The target was the Ig-like domain of zebrafish leucine-rich repeat and fibronectin type III domain-containing protein 1-like protein: PPVITRKSPKTFAMEGQPTSLKCKANGDPDPDVHWISPEGRLIANTSRTLSFSNGSLEINITSLKDTGIFTCIASNAAGESTGTVELVVS

The starting binder was a nanobody: EVQLQASGGGLVQAGGSLRLSCAASRSLFSSIYMGWYRQAPGKQRELVASIIGRHITFYPDSVKGRFAISRDNAENTVYLQMNSLKPEDTAVYYCNTVYVRGGEFWGQGTQVTVSS

A model of the two together, with the target as the first chain:
Amino acid sequence: PPVITRKSPKTFAMEGQPTSLKCKANGDPDPDVHWISPEGRLIANTSRTLSFSNGSLEINITSLKDTGIFTCIASNAAGESTGTVELVVS
Amino acid sequence: EVQLQASGGGLVQAGGSLRLSCAASRSLFSSIYMGWYRQAPGKQRELVASIIGRHITFYPDSVKGRFAISRDNAENTVYLQMNSLKPEDTAVYYCNTVYVRGGEFWGQGTQVTVSS
């Protein structure tokens, strides 16, 4: 199963600025990483948010309502692993 | 393309229970996300339950402790158990799923009506 090897610490961001959250995982096969919003929704790629399979979540224009605990899930055929990353927007 | 069929809605008195089913036309083995949403007239669609991977679940405070999401990979079905129903739970309920290497798919809604 995947093992999360590195993830962003508690992250502070300014409203209106870009922010990046990271969640790196290792595994065989190479895992895919997906992100879950603080509300429990899977984060889809949009013009504002981009979730990369390498574990980056990029928020191009950060909103105050993005404040919360994001969950990353690393998965492959052998299983899955999760981690949390807190984002505080001011 | 994946087809999702939501069923199990109906009329129930306040305090009652219903179990919704969301049957998928493709194996759910590789699904990483399944969610139940609801939309009442005049309101925006809201998430009421999600399950990530095999066992990680999220619920909003309005339904926490009353609703439970589960998946049955052998039946290719996602369930929503709704207990202690209230009139404010009245809505059309929708399910969705996301696959590891596929897109997001939505089912047609099933109506839940809770009378006082």
């Amino acid at each position: 199963p995947p093992v999360i090897t590195r993830k962003s610490p508690k992250t502070f961001a300014m409203e209106g600025q870009p922010t990046s959250l990271k969640c790196k995982a290792n595994g065989d096969p190479d895992p895919d990483v997906h992100w879950i919003s603080p509300e429990g929704r899977l984060i889809a790629n949009t013009s504002r948010t981009l979730s990369f399979s390498n574990g980056s979540l990029e928020i191009n224009i950060t909103s105050l309502k993005d404040t919360g605990i994001f969950t990353c899930i690393a998965s492959n055929a052998a299983g899955e692993s999760t981690g949390t990353v807190e984002l505080v927007v001011s | 393309e994946v087809q999702l069929q939501a069923s199990g809605g109906g009329l129930v008195q306040a305090g009652g229970s219903l179990r919704l089913s969301c049957a998928a036309s493709r194996s759910l083995f590789s699904s990483i996300y399944m969610g139940w949403y609801r939309q009442a007239p005049g309101k925006q669609r809201e998430l009421v339950a999600s399950i990530i991977g095999r066992h990680i679940t999220f619920y909003p405070d309005s339904v926490k402790g009353r609703f439970a999401i589960s998946r049955d990979n052998a039946e290719n079905t996602v369930y929503l158990q709704m207990n202690s129903l209230k009139p404010e739970d009245t809505a059309v309920y929708y399910c969705n799923t996301v696959y590891v290497r596929g897109g997001e798919f939505w089912g047609q809604g099933t109506q839940v009506t809770v009378s006082s």

Residues are numbered sequentially along each chain, not by an antibody scheme. All structures and outcomes were computed, and none was measured.

The target's site combined a strand surface, bearing His34, Ile36 and Ile73, with a loop running from Glu39 to Asn45. The binder's CDR1 and CDR2 spanned both, and its CDR3 reached target Asp32 and Leu42. Each mutant was built on the best design so far.

The first mutant was Y33D+V98F+R101N. In CDR1, Tyr33 had hydrogen-bonded to the backbone of target Gly40 and rested against Arg41 and Leu42. In CDR3, Val98 had also met target Leu42, and Arg101 had formed a salt bridge with target Asp32. With these edits, predicted binding weakened sharply. No reliable pose emerged. Putting a short, charged residue in place of an aromatic ring may have cost packing, but no edit was isolated.

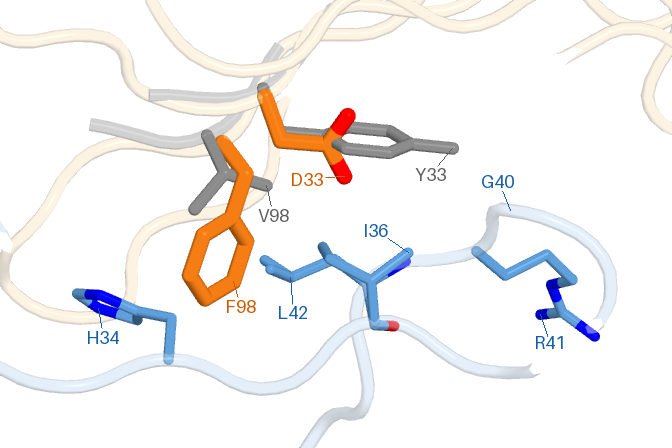
Y33D+V98F laid onto the earlier pose, with old side chains gray, new ones orange, and target residues, including Gly40, Arg41 and Leu42, blue. Dashes in these pictures mark polar contacts in a single prediction; the discussion ignores those that don't recur across predictions.

I56T changed a CDR2 isoleucine that lay against target Thr82. This edit was expected to leave affinity about intact, and the starting design was retained. Threonine only grazed Thr82, suggesting that the contact mattered little.

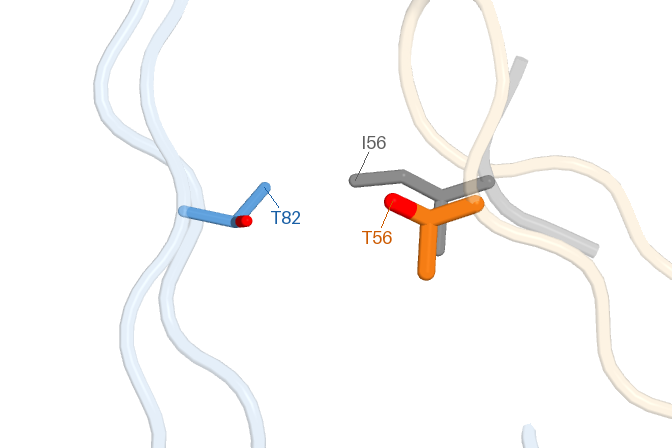
I56T beside target Thr82.

I56L+Y99F+V100T revisited that isoleucine along with two CDR3 residues: Tyr99, which had no steady contact, and Val100, which brushed target Asp32, His34 and Ser75. Carrying these edits, the binder was predicted to be stronger, and it became the best design so far. Thr100 sat against target Asp32 and Ser75, hydrogen-bonding to the latter, while Leu56 skimmed target Thr71 and Phe99 stayed unengaged. A hydroxyl may have suited this polar patch, though the gain belonged to the edits jointly.

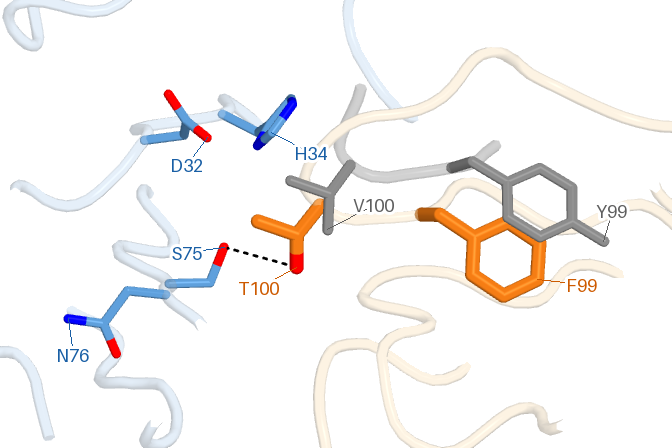
V100T+Y99F near target Asp32, His34 and Ser75.

Y33K+S50T+R101Y replaced both binder residues that hydrogen-bonded to target Gly40, Tyr33 and CDR2's Ser50, plus the arginine paired with target Asp32. Introducing these edits gave a large decline in predicted binding. The mutant could not be placed confidently, so disrupted bonding to Gly40 was only a plausible cause.

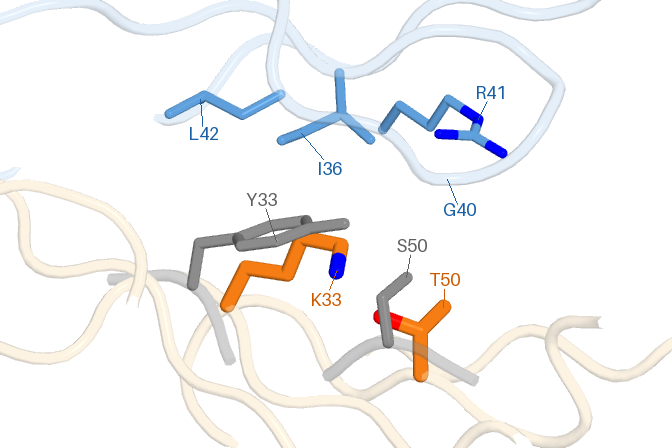
Y33K+S50T near target Ile36, Gly40, Arg41 and Leu42.

I52L+F58Y+R101Y altered the same arginine and two hydrophobic CDR2 residues. Ile52 had contacted target Ile36 and Ile73, and Phe58 had covered target Ile36, Glu39 and Gly40. With these edits, modelled binding weakened. There was no dependable pose to inspect, but different branching or an added hydroxyl might have fitted poorly around Ile36.

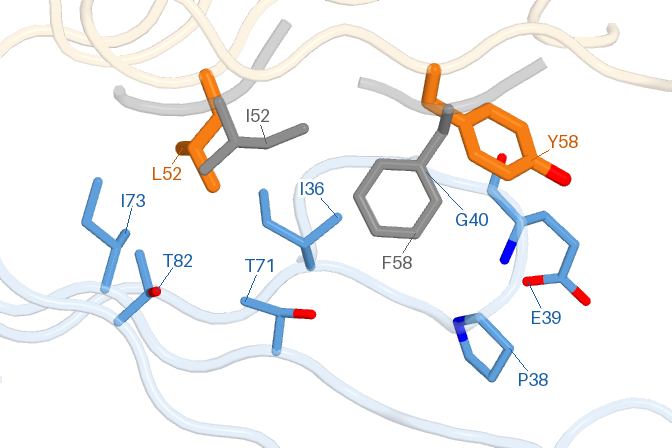
F58Y+I52L near target Ile36, Glu39, Gly40 and Ile73.

Y33F+F58L+R101Q removed the tyrosine hydroxyl at target Gly40, the Phe58 ring over target Ile36 and the charge facing target Asp32. The combination was expected to lower affinity greatly. Its contacts were unresolved. Although positions 33 and 58 remained hydrophobic, they may have needed a particular shape and hydrogen bond as well.

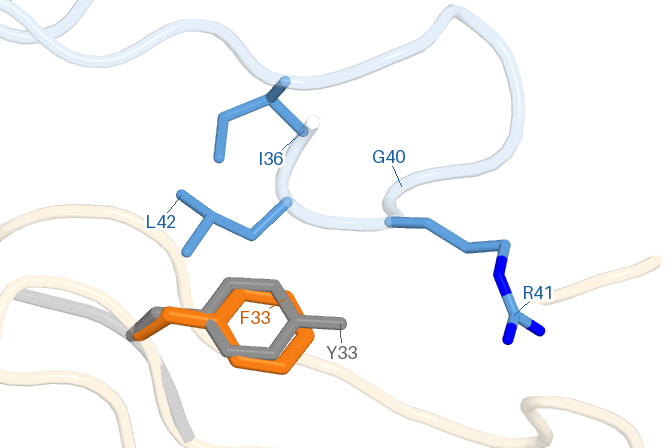
Y33F laid onto the earlier pose near target Gly40, Arg41 and Leu42.

S50G+R54I+R101Y changed the binder's Ser50 and Arg101, partners of target Gly40 and Asp32, and CDR2's Arg54, whose backbone bonded to target Glu80. Carrying these edits, the binder was predicted to be far weaker than the best design so far. No convincing pose was found. Glycine lacks serine's hydroxyl and loosens the backbone, either of which could have contributed.

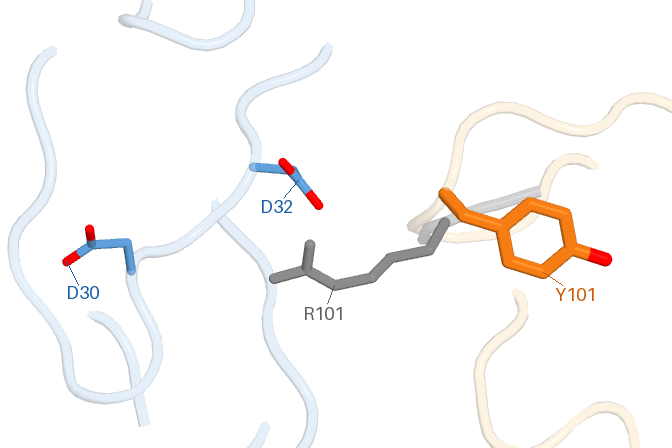
R101Y laid onto the earlier pose near target Asp30 and Asp32.

I32L+Y33W+R54K exchanged CDR1's Ile32, which leaned on target His34 and Ile73, Tyr33 at the target loop, and Arg54 at target Glu80. The result was a decline in computed binding. Trp33 kept the bond to target Gly40, but Leu32 traded target Ile73 for Leu42, Lys54 hardly reached Glu80, and binder Thr100 lost target Ser75. The larger ring may have shifted the binder, though the other edits could have done so too.

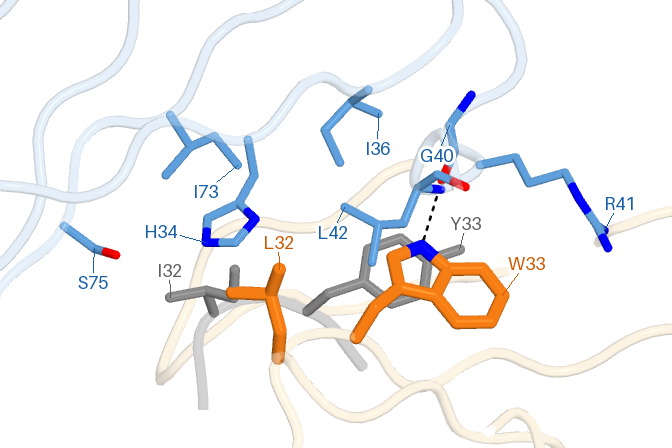
Y33W+I32L near target His34, Gly40, Leu42 and Ile73.

S50R changed only the binder serine bonded to target Gly40. With this edit, predicted binding fell steeply. No trustworthy pose remained. A long, charged arginine probably could not fit where a small hydroxyl had approached the target backbone.

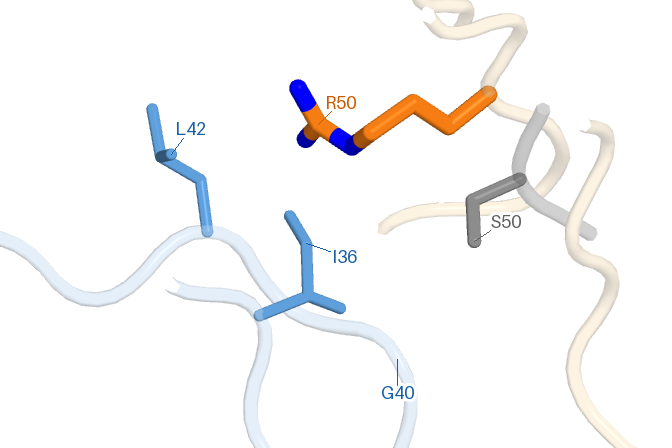
S50R near target Ile36, Gly40 and Leu42.

T100G removed the CDR3 side chain that touched target Asp32 and bonded to Ser75. The edit was expected to leave affinity essentially unchanged and was not kept. The glycine backbone bonded to target His34 instead, suggesting that threonine's contacts were replaceable.

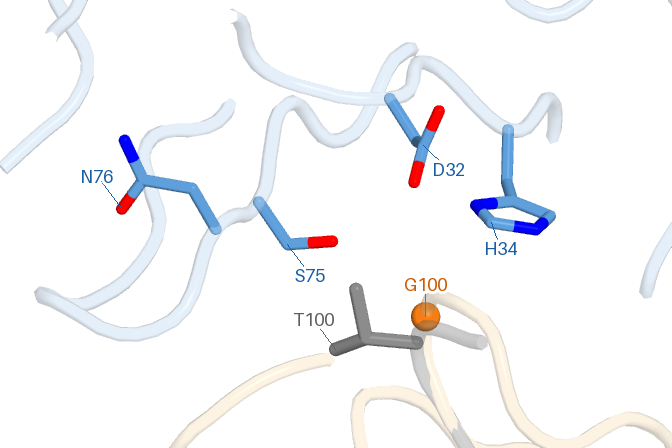
T100G near target Asp32, His34 and Ser75.

S50N+L56F+F58Y enlarged three CDR2 residues: Ser50 at target Gly40, Leu56 lightly touching target Thr71, and Phe58 over target Ile36, Glu39 and Gly40. Carrying these edits, the binder was modelled as much weaker. Its position was uncertain, but crowding near Gly40 would be consistent with the S50R result.

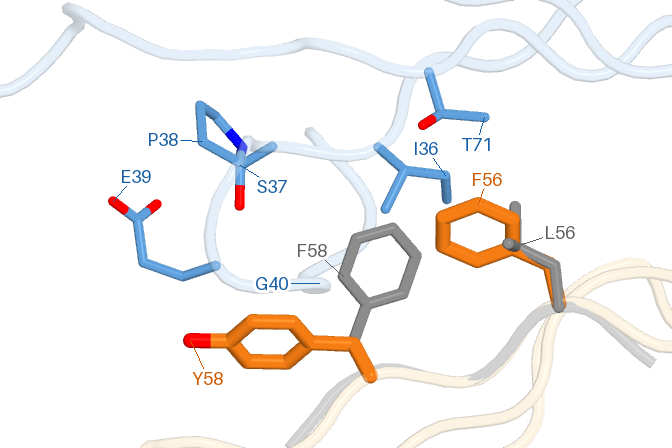
F58Y+L56F laid onto the earlier pose near target Ile36, Glu39, Gly40 and Thr71.

I32V+Y33L+T100K shortened the isoleucine on target His34 and Ile73, replaced the tyrosine on the target loop, and swapped the threonine at target Asp32 and Ser75. These edits brought a large drop in predicted binding. New contacts could not be assigned. Leucine cannot supply tyrosine's ring or hydroxyl, a possible cause that this mutant did not isolate.

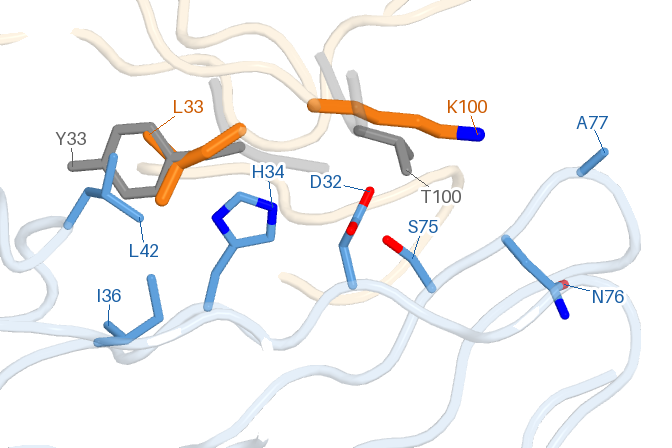
T100K+Y33L near target Asp32, His34, Leu42 and Ser75.

G53M added a side chain to a CDR2 glycine that just reached target Ile73 and Glu80. With this edit, computed binding weakened. Methionine pressed against target Ile73, Glu80 and Thr82, while binder Thr100 lost its hydrogen bond to target Ser75. Despite the extra contact, the bulk may have nudged the binder out of place or strained its loop.

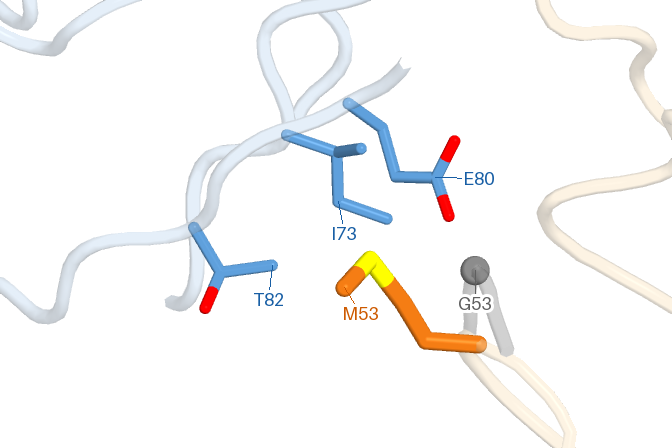
G53M near target Ile73, Glu80 and Thr82.

I52V trimmed one carbon from the CDR2 residue resting on target Ile36 and Ile73. This edit was expected to raise affinity, and it was carried forward. Valine kept both partners, so the contacts did not explain the gain. It may have fitted more comfortably while preserving isoleucine's branching near the backbone, which the earlier leucine lacked.

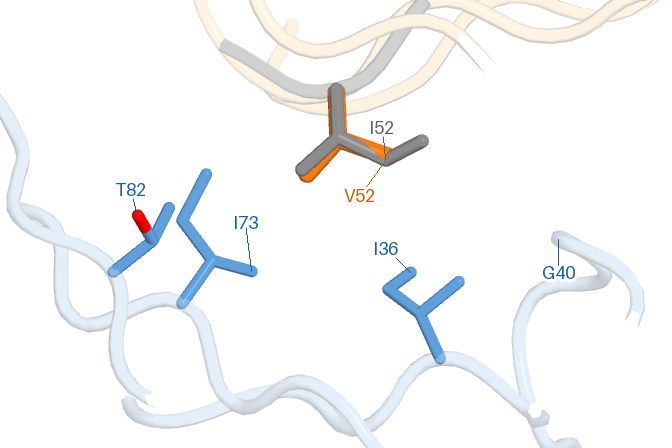
I52V near target Ile36 and Ile73.

L28I+V98A+R101D changed CDR1's Leu28, which had no lasting contact, Val98 on target Leu42, and Arg101 in its salt bridge with target Asp32. Introducing them improved predicted binding, giving a new best design so far. Ile28 remained unengaged, and Ala98 and Asp101 only brushed target Leu42 and Asn45, respectively. Elsewhere, binder Arg54 settled against target Glu80, the backbone of binder His55 bonded to that glutamate, and Phe58 reached target Thr71. Tyr33 lost target Ile36, Phe58 lost target Glu39, and Thr100 lost its bond to target Ser75. The gain seemed to come from a resettled interface, with no single edit identifiable as the cause. The salt bridge was dispensable here, which cautioned against blaming earlier declines on its loss.

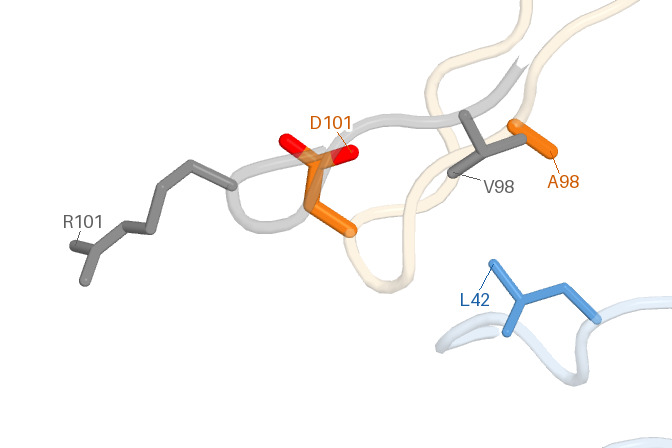
R101D+V98A near target Leu42, with the old binder laid onto the new pose.

V52I+T100P+G102R restored isoleucine against target Ile36 and Ile73 and changed two CDR3 residues. Thr100 by then shared a backbone-to-backbone hydrogen bond with target Asn45, and Gly102 skimmed target Ala44 and Asn45. With these edits, predicted binding weakened, and the mutant was set aside. Ile52 kept valine's partners, and Pro100 retained the Asn45 bond while meeting target His34 and Leu42. Arg102 found no steady partner, and Phe58 lost target Thr71. Reversing I52V probably contributed, though the CDR3 edits may have too.

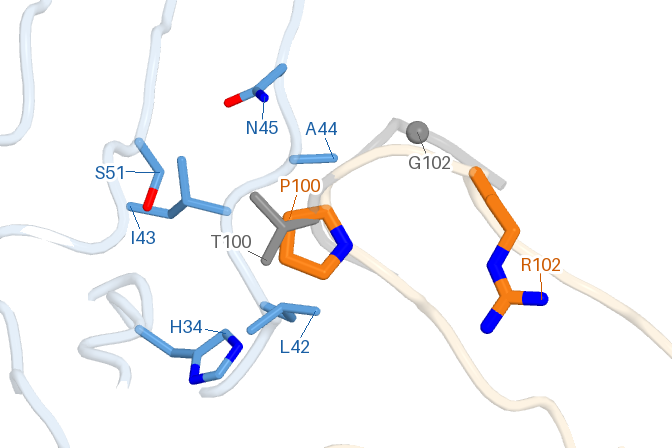
T100P+G102R near target His34, Leu42, Ala44 and Asn45.

The best design overall carried L28I+I52V+I56L+V98A+Y99F+V100T+R101D and was predicted to bind far better than the start, with moderate confidence in its modelled interface. Its sequence was: EVQLQASGGGLVQAGGSLRLSCAASRSIFSSIYMGWYRQAPGKQRELVASIVGRHLTFYPDSVKGRFAISRDNAENTVYLQMNSLKPEDTAVYYCNTAFTDGGEFWGQGTQVTVSS

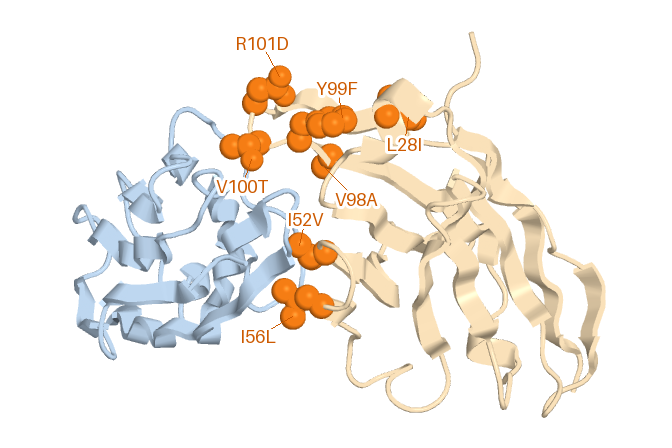
The final complex, with the target pale blue, the binder pale orange and side chains that differ from the start as orange spheres.

The predictions favored holding the backbone of target Gly40 with a tyrosine at binder position 33 and a small serine at 50. Every mutant that changed either fared worse, although only Ser50 was changed alone. Framework Tyr37 and Leu47 supported them at target Arg41 and Gly40. Over the target's His34, Ile36 and Ile73, the favored binder residues were hydrophobic: Ile32, a compact Val52 and an aromatic Phe58. The binder's backbone supplied further hydrogen bonds, from positions 54 and 55 to target Glu80 and from 100 to target Asn45.

The predictions tolerated some variety at binder positions 56 and 100 and did not require a positive charge at 101. They argued against bulk at 50 or 53 and, less directly, against replacing Tyr33 or Phe58.